# Substitutions in an antibody against YoeB

A phenylalanine near the start of YoeB, a putative bacterial mRNA interferase, sits between a strand bearing glutamates and helices that mix hydrophobic and charged side chains. This site is the target of an antibody Fv. All structures and outcomes here are unverified model predictions, plausible but never measured.

Target: MYEIEFSKEAVKHVLLMRKSSPQLFKKLEKLLDELREHPYTGTGHPEQLRYLEGVWSRQLDKKNRIRYMVNETTVIVFIISAWGHYDDK

Starting antibody: VH: QVQLQESGPGLVKPSQTLSLSCTVSGGSISSSRYYWSWIRQYPGKGLEWIGYIRYRGRTNYNPSLKSRITISQHTSENQFSLKLNSVTVADTAVYYCARQPDLYTEERDANIWGQGTMVTVSS VL: QSVLTQPPSASGSPGQSVTISCTGTSSDVDDMEFVSWYQHHPGKAPKLIISEGDFRQSGVPDRFSGSKSGNTASLTVSGLQAEDEAEYYCSSSIGVYQWVFGGGTKLTVL

The predicted pose of the binder on its target:
């Protein structure tokens, strides 16, 4: 089971999402539960970004996605951002 | 209902190791949703975070104390512990253990503290 | 010392409002919008009363409120009552995972 850690930017995104978008926040919470168990597979169409080495992406909805890195040595999933749009390549 | 209780000696001599234990009831120390922390209050002063341990045993320590701290988990007893090496009178404090939630949890009242245990460092 | 600065004391008469400030003194301190507040009565465990700037915990009267302006978070206690006499600590972090407390404010009800 992986530990989840957040960048400062990702913490801000998550807390603002909790205040303003409760349904989206619940989807995020379920997706974070998946990342703890299987960071490379699951909902939200997990994909490794083409031009960002080691960065993965999953969709929360049509407008929002999370970007994360997986460190297999420390067994940590590091959440880079949790609120953005598709042109974050 | 989750409860935390500190235990350990109330008196420790200078240069010795302070050892405290926190027993968790009504919940699991192996939960991935919490940080299991030690905090202290020096007499007449404020609160100081000492460090935490996560369910996989990963720790993070206050940099000012890091060289003297070991926080460990004892999963079979549902406990986590604090060892503070080479104590001085400056380490005299009330020591609290606490459960702190992950930064994104919606769980109300997820932050829970023990009642605290007074530790005096004296000859 | 502390990267969060609080006044050492505050006071008010019953029924009045008191505001306790918490100011980040270092660029290393995380966003002050998400400061938490603890109430500590002597002889008891500290109690989280407000998390993430303004989220009141269960059983905390709505006369306790949190706010932020610039690099200063504030706890306001309105309708001051005798049982509000306690020490109050703000809390934040450095780099998300190094947790820090302010120096504390002793609130006296006159």
């Amino acid at each position: 089971m992986y530990e989840i850690e957040f960048s400062k930017e990702a913490v801000k995104h998550v807390l603002l999402m909790r205040k303003s978008s409760p349904q989206l926040f619940k989807k995020l919470e379920k997706l974070l539960d998946e990342l703890r168990e299987h960071p490379y597979t699951g909902t939200g169409h997990p994909e490794q970004l083409r031009y960002l080495e080691g960065v993965w992406s999953r969709q929360l909805d049509k407008k929002n996605r999370i970007r994360y890195m997986v460190n297999e040595t420390t067994v940590i999933v590091f959440i880079i951002s949790a609120w953005g749009h598709y042109d974050d390549k | 209902q989750v409860q935390l209780q500190e235990s350990g000696p109330g008196l420790v001599k200078p240069s010795q190791t302070l050892s405290l234990s926190c027993t968790v009831s009504g919940g699991s120390i192996s939960s991935s949703r919490y940080y299991w922390s030690w905090i202290r209050q020096y007499p007449g002063k404020g609160l100081e975070w000492i460090g935490y341990i996560r369910y996989r045993g990963r720790t993070n320590y206050n940099p000012s104390l890091k060289s003297r701290i070991t926080i460990s988990q004892h999963t079979s007893e549902n406990q986590f512990s604090l060892k503070l090496n080479s104590v001085t009178v400056a380490d005299t404090a009330v020591y609290y253990c606490a459960r702190q939630p992950d930064l994104y949890t919606e769980e109300r009242d997820a932050n829970i503290w023990g009642q605290g245990t007074m530790v005096t460092v004296s000859s | 010392q502390s990267v969060l600065t609080q006044p050492p004391s505050a006071s008010g008469s019953p029924g009045q409002s008191v505001t306790i400030s918490c100011t980040g003194t270092s660029s290393d301190v995380d966003d002050m919008e998400f400061v938490s507040w603890y109430q500590h009565h002597p002889g008891k465990a500290p109690k989280l009363i407000i998390s993430e700037g303004d989220f009141r915990q269960s059983g905390v009267p709505d006369r306790f409120s949190g706010s932020k302006s610039g690099n200063t978070a504030s706890l306001t206690v309105s309708g001051l009552q005798a049982e509000d006499e306690a020490e109050y600590y703000c809390s934040s972090s450095i780099g998300v995972y190094q947790w820090v407390f302010g120096g504390g404010t002793k609130l006296t009800v006159l």

Antibody residues are marked heavy or light and numbered sequentially along each chain. Every variant is made from, and compared with, the current lead, initially the starting antibody.

## The strand and its surroundings

In CDR-H2, heavy Arg54 rests on target Glu3, and heavy Arg56 touches target Val75 and the Met1 backbone. In CDR-H3, heavy Thr105 hydrogen-bonds through its backbone to target Arg18. Is heavy Arg54Lys + Arg56Asn + Thr105Ile predicted to bind more strongly?

Result: No, it appears weaker. Both new CDR-H2 residues bond to target Glu3, but the Met1 and Val75 contacts go, as does heavy Arg33's salt bridge to target Asp33. These losses may outweigh the gains.

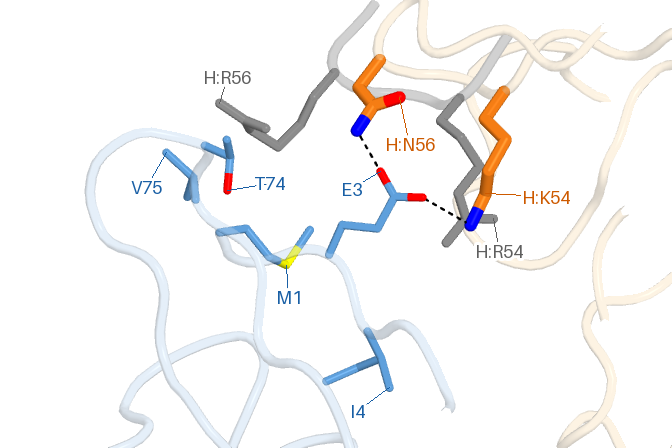
Heavy Arg54Lys + Arg56Asn near target Met1, Glu3 and Val75, with old side chains gray, new ones orange and target residues blue. Throughout, dashed lines are the polar contacts of just the one model drawn; the text follows the consensus of the predictions, so the two can differ.

Heavy Arg58 forms salt bridges with target Glu3 and Glu5 and lies against Ile76. If heavy Arg56Lys + Arg58Tyr is introduced, does predicted binding go down?

Result: Yes, it drops. The lysine touches target Met1. The tyrosine keeps the packing and hydrogen-bonds to Glu5, but has no charge, a likely cost beside glutamates.

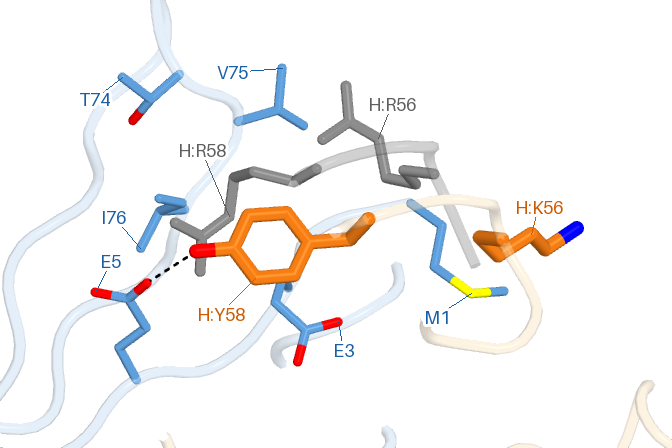
Heavy Arg56Lys + Arg58Tyr near target Met1, Glu3, Glu5 and Ile76.

Heavy Tyr55 contacts target Glu3 and the Tyr2 backbone, while light Phe34 covers target Lys12 and Leu15. Does heavy Tyr55Ser + Arg58Val + light Phe34Leu reduce modelled affinity?

Result: Yes, sharply. No reliable binding arrangement emerges, so the loss cannot be traced to particular contacts.

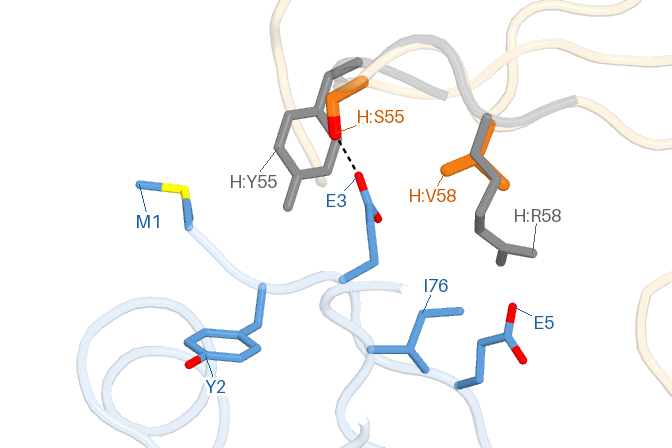
Heavy Tyr55Ser + Arg58Val near target Tyr2, Glu3 and Glu5.

Light Asp31 pairs with target Lys12, and light Val96 lies against target Lys8 and Val11. What affinity change is expected for heavy Arg58Ile + light Asp31Glu + Val96Asp?

Result: A large decrease, with the complex left uncertain. Removing a charge beside glutamates and adding one beside a valine could both hurt.

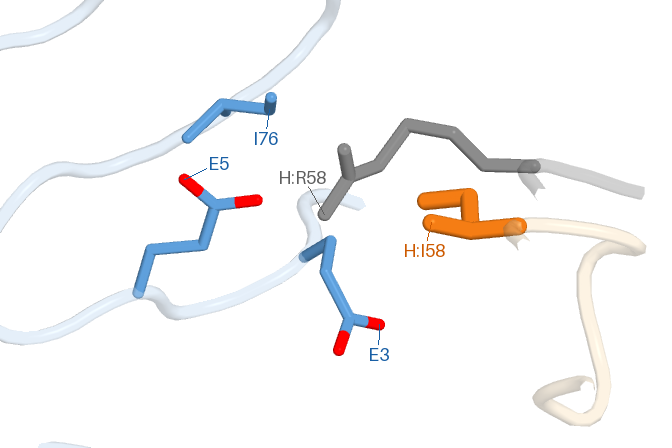
Heavy Arg58Ile near target Glu3, Glu5 and Ile76.

Heavy Ser32, in CDR-H1, only grazes target Met1 and Arg36. Is heavy Ser32Ala + Arg58Tyr + light Phe34Tyr predicted to bind more strongly?

Result: No, it appears weaker. The alanine stays peripheral and light Tyr34 preserves the ring's contacts. Heavy Tyr58 again gives up the salt bridges, making it the likeliest cause.

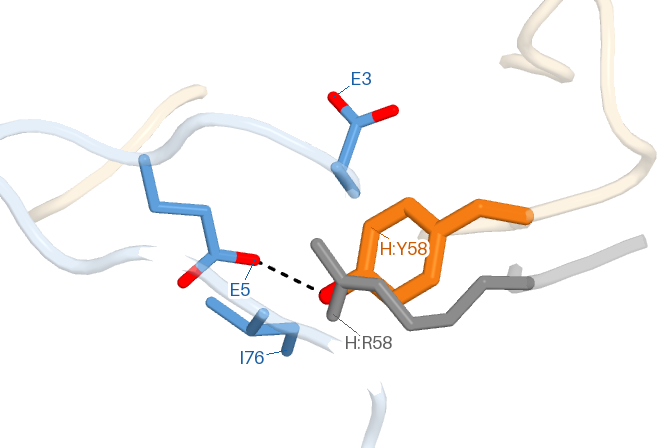
Heavy Arg58Tyr near target Glu3, Glu5 and Ile76.

## The helices and flanking loops

Light Tyr97, in CDR-L3, rests on target Glu5 and hydrogen-bonds to the Phe6 backbone. With light Phe34Leu + Val96Gly + Tyr97Asn, does predicted binding go down?

Result: Yes, steeply, and the model cannot place the antibody with confidence. All three side chains shrink, probably leaving too little surface against the target.

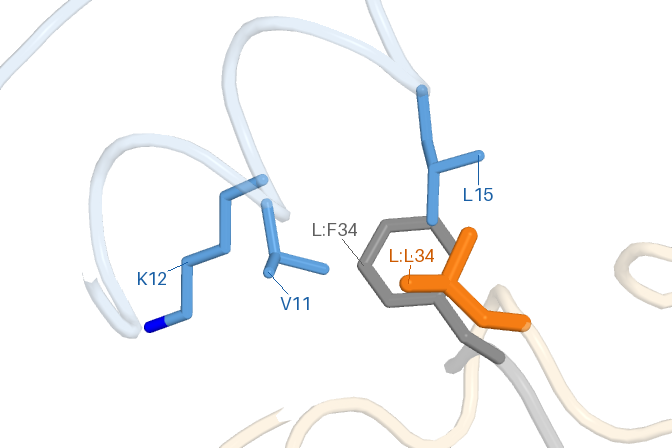
Light Phe34Leu near target Val11, Lys12 and Leu15.

Heavy Arg33 pairs with target Asp33 but sits near the similarly charged Arg36. Does heavy Arg33Ser + Arg54Gln reduce modelled affinity?

Result: Yes, greatly, leaving no dependable structure. Losing both positive charges near acidic target residues may be responsible.

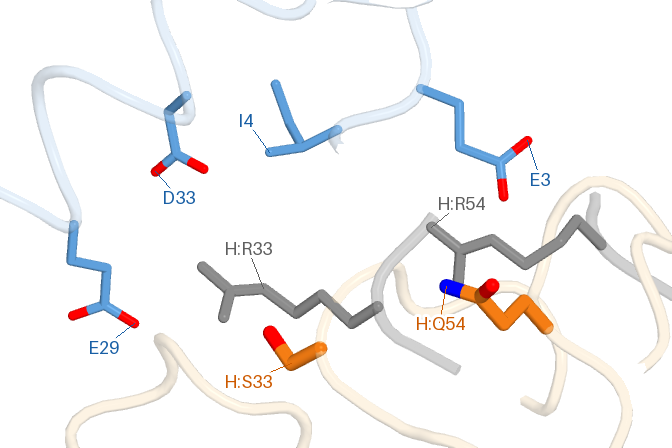
Heavy Arg33Ser + Arg54Gln near target Glu3, Glu29 and Asp33.

Heavy Tyr104 sits against target Phe6, Phe25 and Leu32 and hydrogen-bonds to Arg36. What affinity change is expected for heavy Arg33Asn + Tyr104Ile + light Tyr97Arg?

Result: None to speak of. The isoleucine keeps target Phe25 and Leu32, while the other new residues contribute little and light Val96 loses contact. Possibly in compensation, heavy Tyr35 bonds to target Glu5 and heavy Leu103 reaches target Val14 and Arg18.

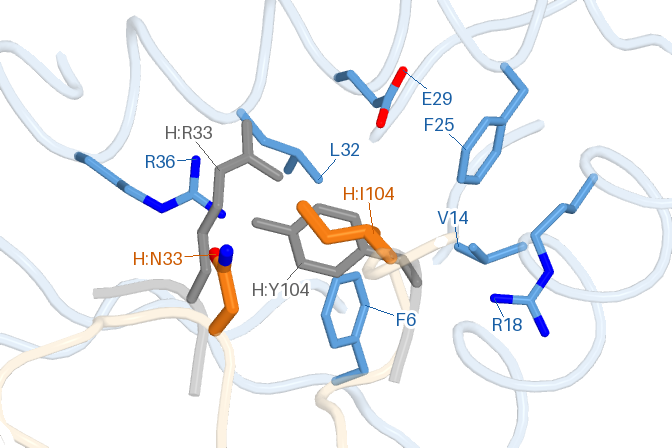
Heavy Arg33Asn + Tyr104Ile near target Phe6, Phe25, Leu32 and Arg36.

Heavy Arg56 and Arg58 still contact target Met1 and the strand's glutamates, respectively. Is heavy Arg56Tyr + Arg58Lys predicted to bind more strongly?

Result: No, it appears far weaker, and its placement is unresolved. Lysine keeps the charge, so either arginine's reach and shape matter or the tyrosine fits poorly.

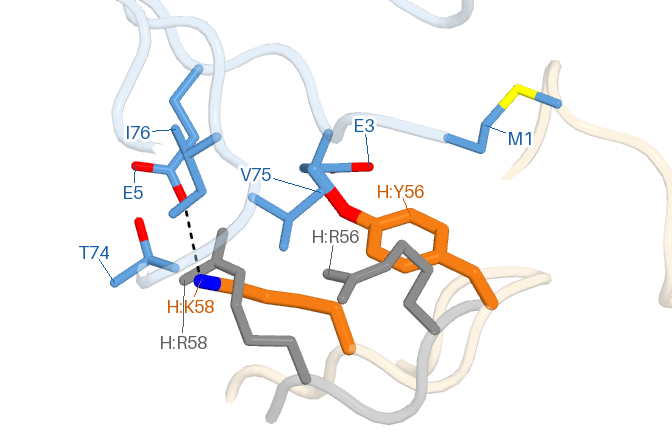
Heavy Arg56Tyr + Arg58Lys near target Met1, Glu3 and Glu5.

## The hydrophobic patch

Heavy Glu106, near the ring of heavy Tyr104, touches target Arg18 and Phe25 and lies close to the negative Glu29. With heavy Tyr104His + Glu106Asp, does predicted binding go down?

Result: No, it holds steady. The histidine retains only target Phe6, and the aspartate keeps Phe25 while still facing Glu29. The reduced contacts do not explain this tolerance.

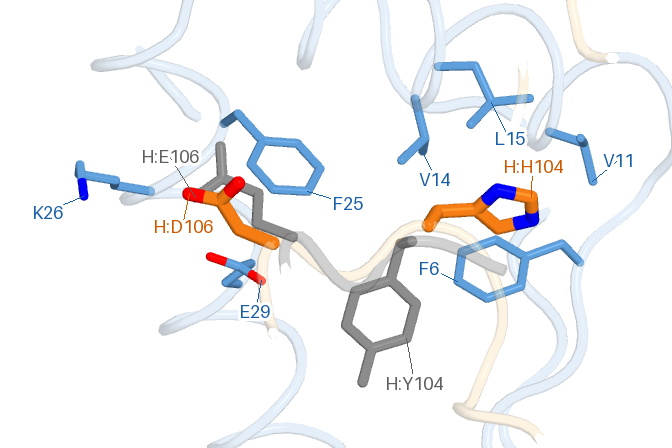
Heavy Tyr104His + Glu106Asp near target Phe6, Phe25 and Glu29.

Heavy Leu103 touches only target Val11, and heavy Arg56 lies by the target's first residue. Does heavy Arg56Leu + Leu103Ile reduce modelled affinity?

Result: No, it raises it, and this variant becomes the current lead. The leucine lies along target Met1, Tyr2 and Glu3. The branched isoleucine meets Phe6, Val11 and Val14, with its backbone bonding to Arg18. Fuller nonpolar packing probably helps, though neither substitution is isolated.

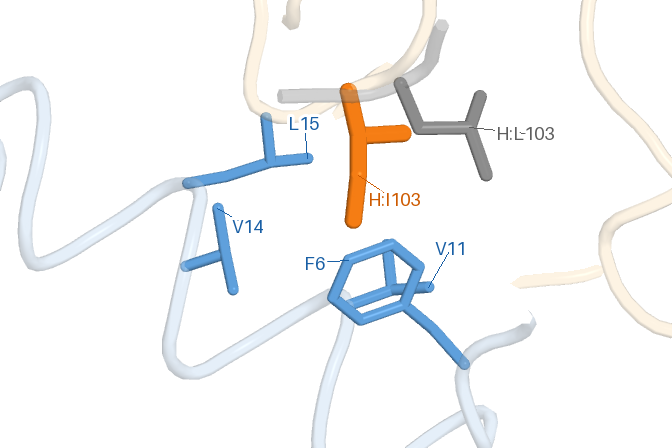
Heavy Leu103Ile near target Phe6, Val11 and Val14.

Heavy Tyr55 and Thr105 retain their bonds to target Tyr2 and Arg18, and heavy Glu106 still faces target Glu29. What affinity change is expected for heavy Tyr55Ser + Thr105Ser + Glu106Ser?

Result: An increase, and all three are carried forward. Heavy Ser55 and Ser105 make only glancing contact, but Ser106 hydrogen-bonds to target Glu29 through side chain and backbone. Exchanging repulsion for bonding is the likely benefit.

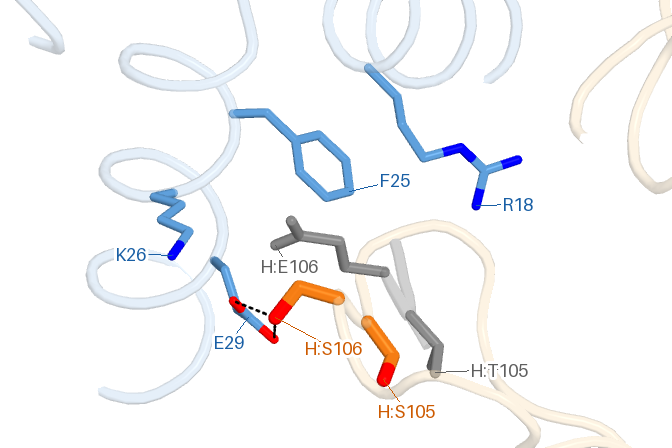
Heavy Thr105Ser + Glu106Ser near target Arg18, Phe25 and Glu29.

Heavy Tyr104 now spans target Ile4, Phe6, Glu29 and Leu32, and light Glu33 pairs with target Lys19. Is heavy Tyr104Ile + light Glu33Gln predicted to bind more strongly?

Result: No, it appears weaker. The isoleucine shifts toward target Val14, Leu15 and Phe25, the glutamine disengages, and heavy Arg33 loses a salt bridge to target Glu29. Since an earlier variant tolerated this isoleucine, the lost charge pairs or the changed surroundings may matter.

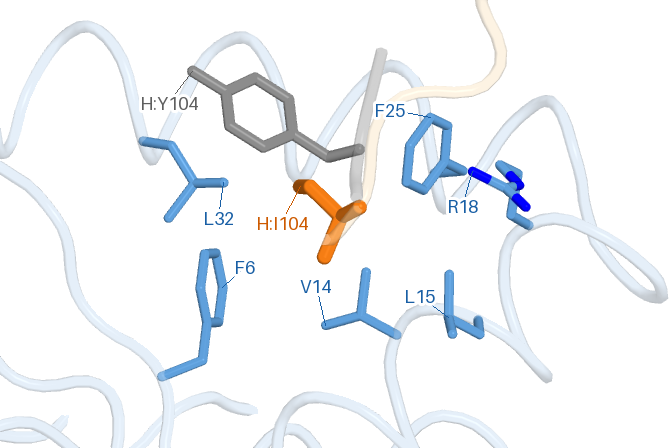
Heavy Tyr104Ile near target Phe6, Val14, Leu15 and Phe25, with the old binder overlaid on the new pose.

## The charged rim

Beside light Glu33, light Phe34 now covers target Lys12, Leu15 and Leu16, while light Val96 meets target Lys8 and Val11. With light Glu33Pro + Phe34Leu + Val96Gly, does predicted binding go down?

Result: Yes, heavily. The proline loses the target Lys19 salt bridge, the leucine keeps only Leu15, and the glycine makes no lasting contact. Every variant containing light Phe34Leu has fared very poorly, suggesting the broad ring matters, though it never changes alone.

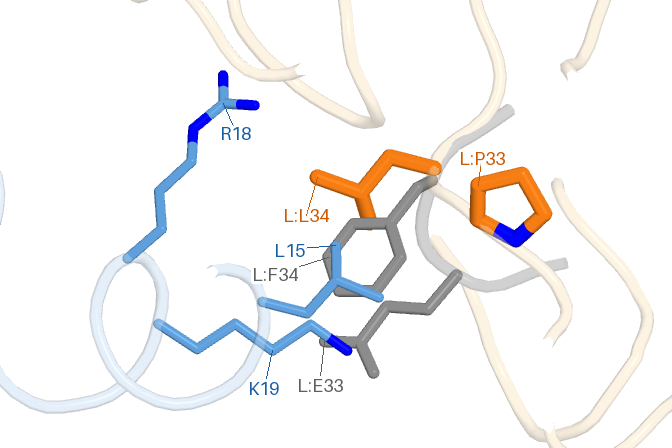
Light Glu33Pro + Phe34Leu near target Leu15 and Lys19, with the old binder overlaid on the new pose.

Heavy Ser32 brushes target Arg36, and heavy Arg33 bridges target Glu29 and Asp33. Does heavy Ser32Ala + Arg33Lys reduce modelled affinity?

Result: No, it raises it, making this the current lead. The lysine keeps the salt bridges and the alanine remains marginal. Heavy Arg54 no longer crowds target Arg36, which may ease repulsion, but the contacts otherwise explain little.

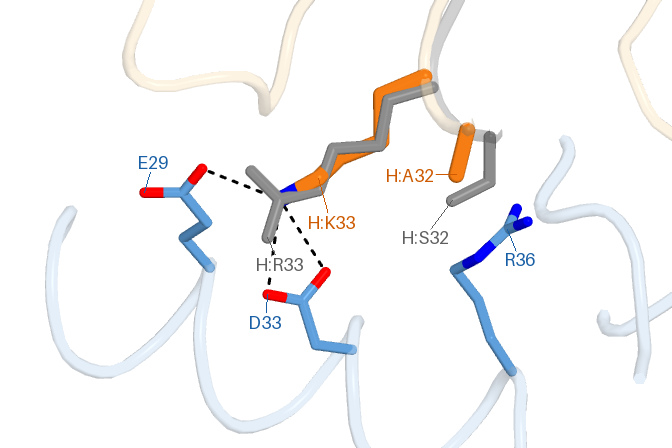
Heavy Ser32Ala + Arg33Lys near target Glu29, Asp33 and Arg36.

In CDR-L1, light Asp30 and Asp31 pair with target Lys8 and Lys12. What affinity change is expected for light Asp30Pro + Asp31Glu?

Result: A decrease. Both salt bridges vanish, although glutamate keeps the charge. The longer side chain or a loop reshaped by proline may spoil the geometry.

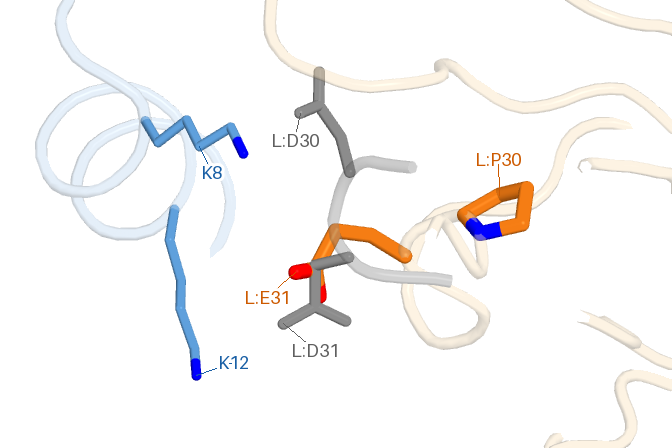
Light Asp30Pro + Asp31Glu near target Lys8 and Lys12.

Heavy Ala32 skims target Arg36, and heavy Ser105's backbone bonds to target Arg18. Is heavy Ala32Ser + Ser105Tyr predicted to bind more strongly?

Result: No, it appears much weaker. The restored serine rests on target Arg36 and the backbone bond survives, but heavy Tyr104 loses target Ile4 and Glu29. The added ring may displace its neighbour.

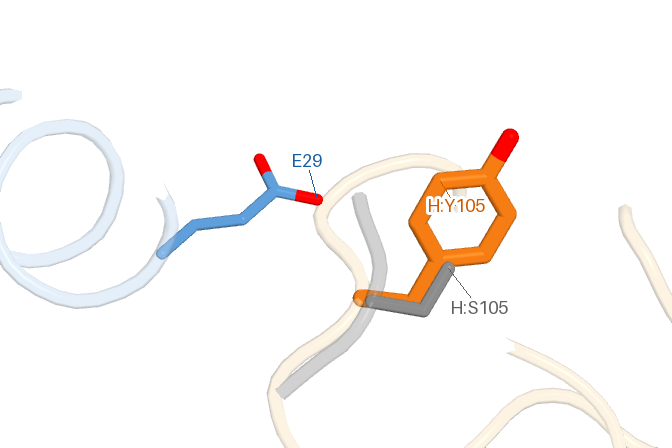
Heavy Ser105Tyr near target Glu29.

## The whole interface

The best design carries heavy Ser32Ala + Arg33Lys + Tyr55Ser + Arg56Leu + Leu103Ile + Thr105Ser + Glu106Ser, with the light chain unchanged. Its interface is confidently modelled, and it is predicted to bind far better than the start.

Final antibody: VH: QVQLQESGPGLVKPSQTLSLSCTVSGGSISSAKYYWSWIRQYPGKGLEWIGYIRSLGRTNYNPSLKSRITISQHTSENQFSLKLNSVTVADTAVYYCARQPDIYSSERDANIWGQGTMVTVSS VL: QSVLTQPPSASGSPGQSVTISCTGTSSDVDDMEFVSWYQHHPGKAPKLIISEGDFRQSGVPDRFSGSKSGNTASLTVSGLQAEDEAEYYCSSSIGVYQWVFGGGTKLTVL

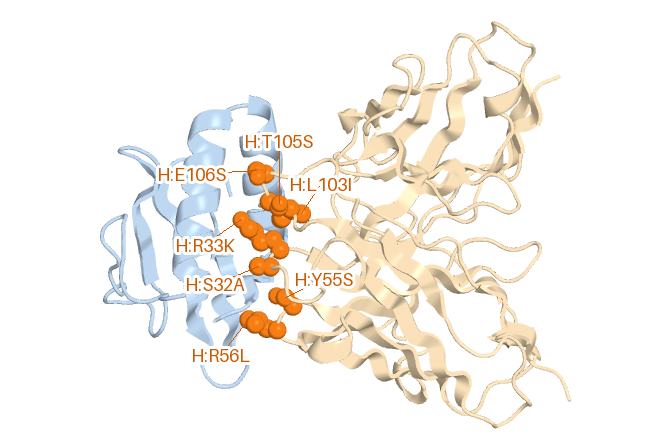
The final complex, with the target pale blue, the binder pale orange and side chains that differ from the start as orange spheres.

Because substitutions come in groups, individual preferences are inferences. The predictions favor a hydrophobic center: heavy Ile103 against target Phe6, Val11, Val14 and Leu15, with heavy Tyr104 alongside, although that position sometimes tolerates change. Heavy Leu56 covers the target's first residues, light Phe34 and Val96 cover the adjoining helix, and light Tyr97 bonds to the target Phe6 backbone.

Around this center they favor matched charges. Heavy Arg54 and Arg58 meet target Glu3 and Glu5, and heavy Lys33 meets target Glu29 and Asp33. Light Asp30, Asp31, Glu52 and Asp54 meet target Lys8, Lys12, Arg18 and Lys19, respectively. Small polar residues suit heavy 105 and 106.

They disfavor replacing heavy Arg58, shrinking light Phe34 or Val96, disturbing the acidic residues of CDR-L1, adding bulk at heavy 105, and placing a negative charge beside target Glu29.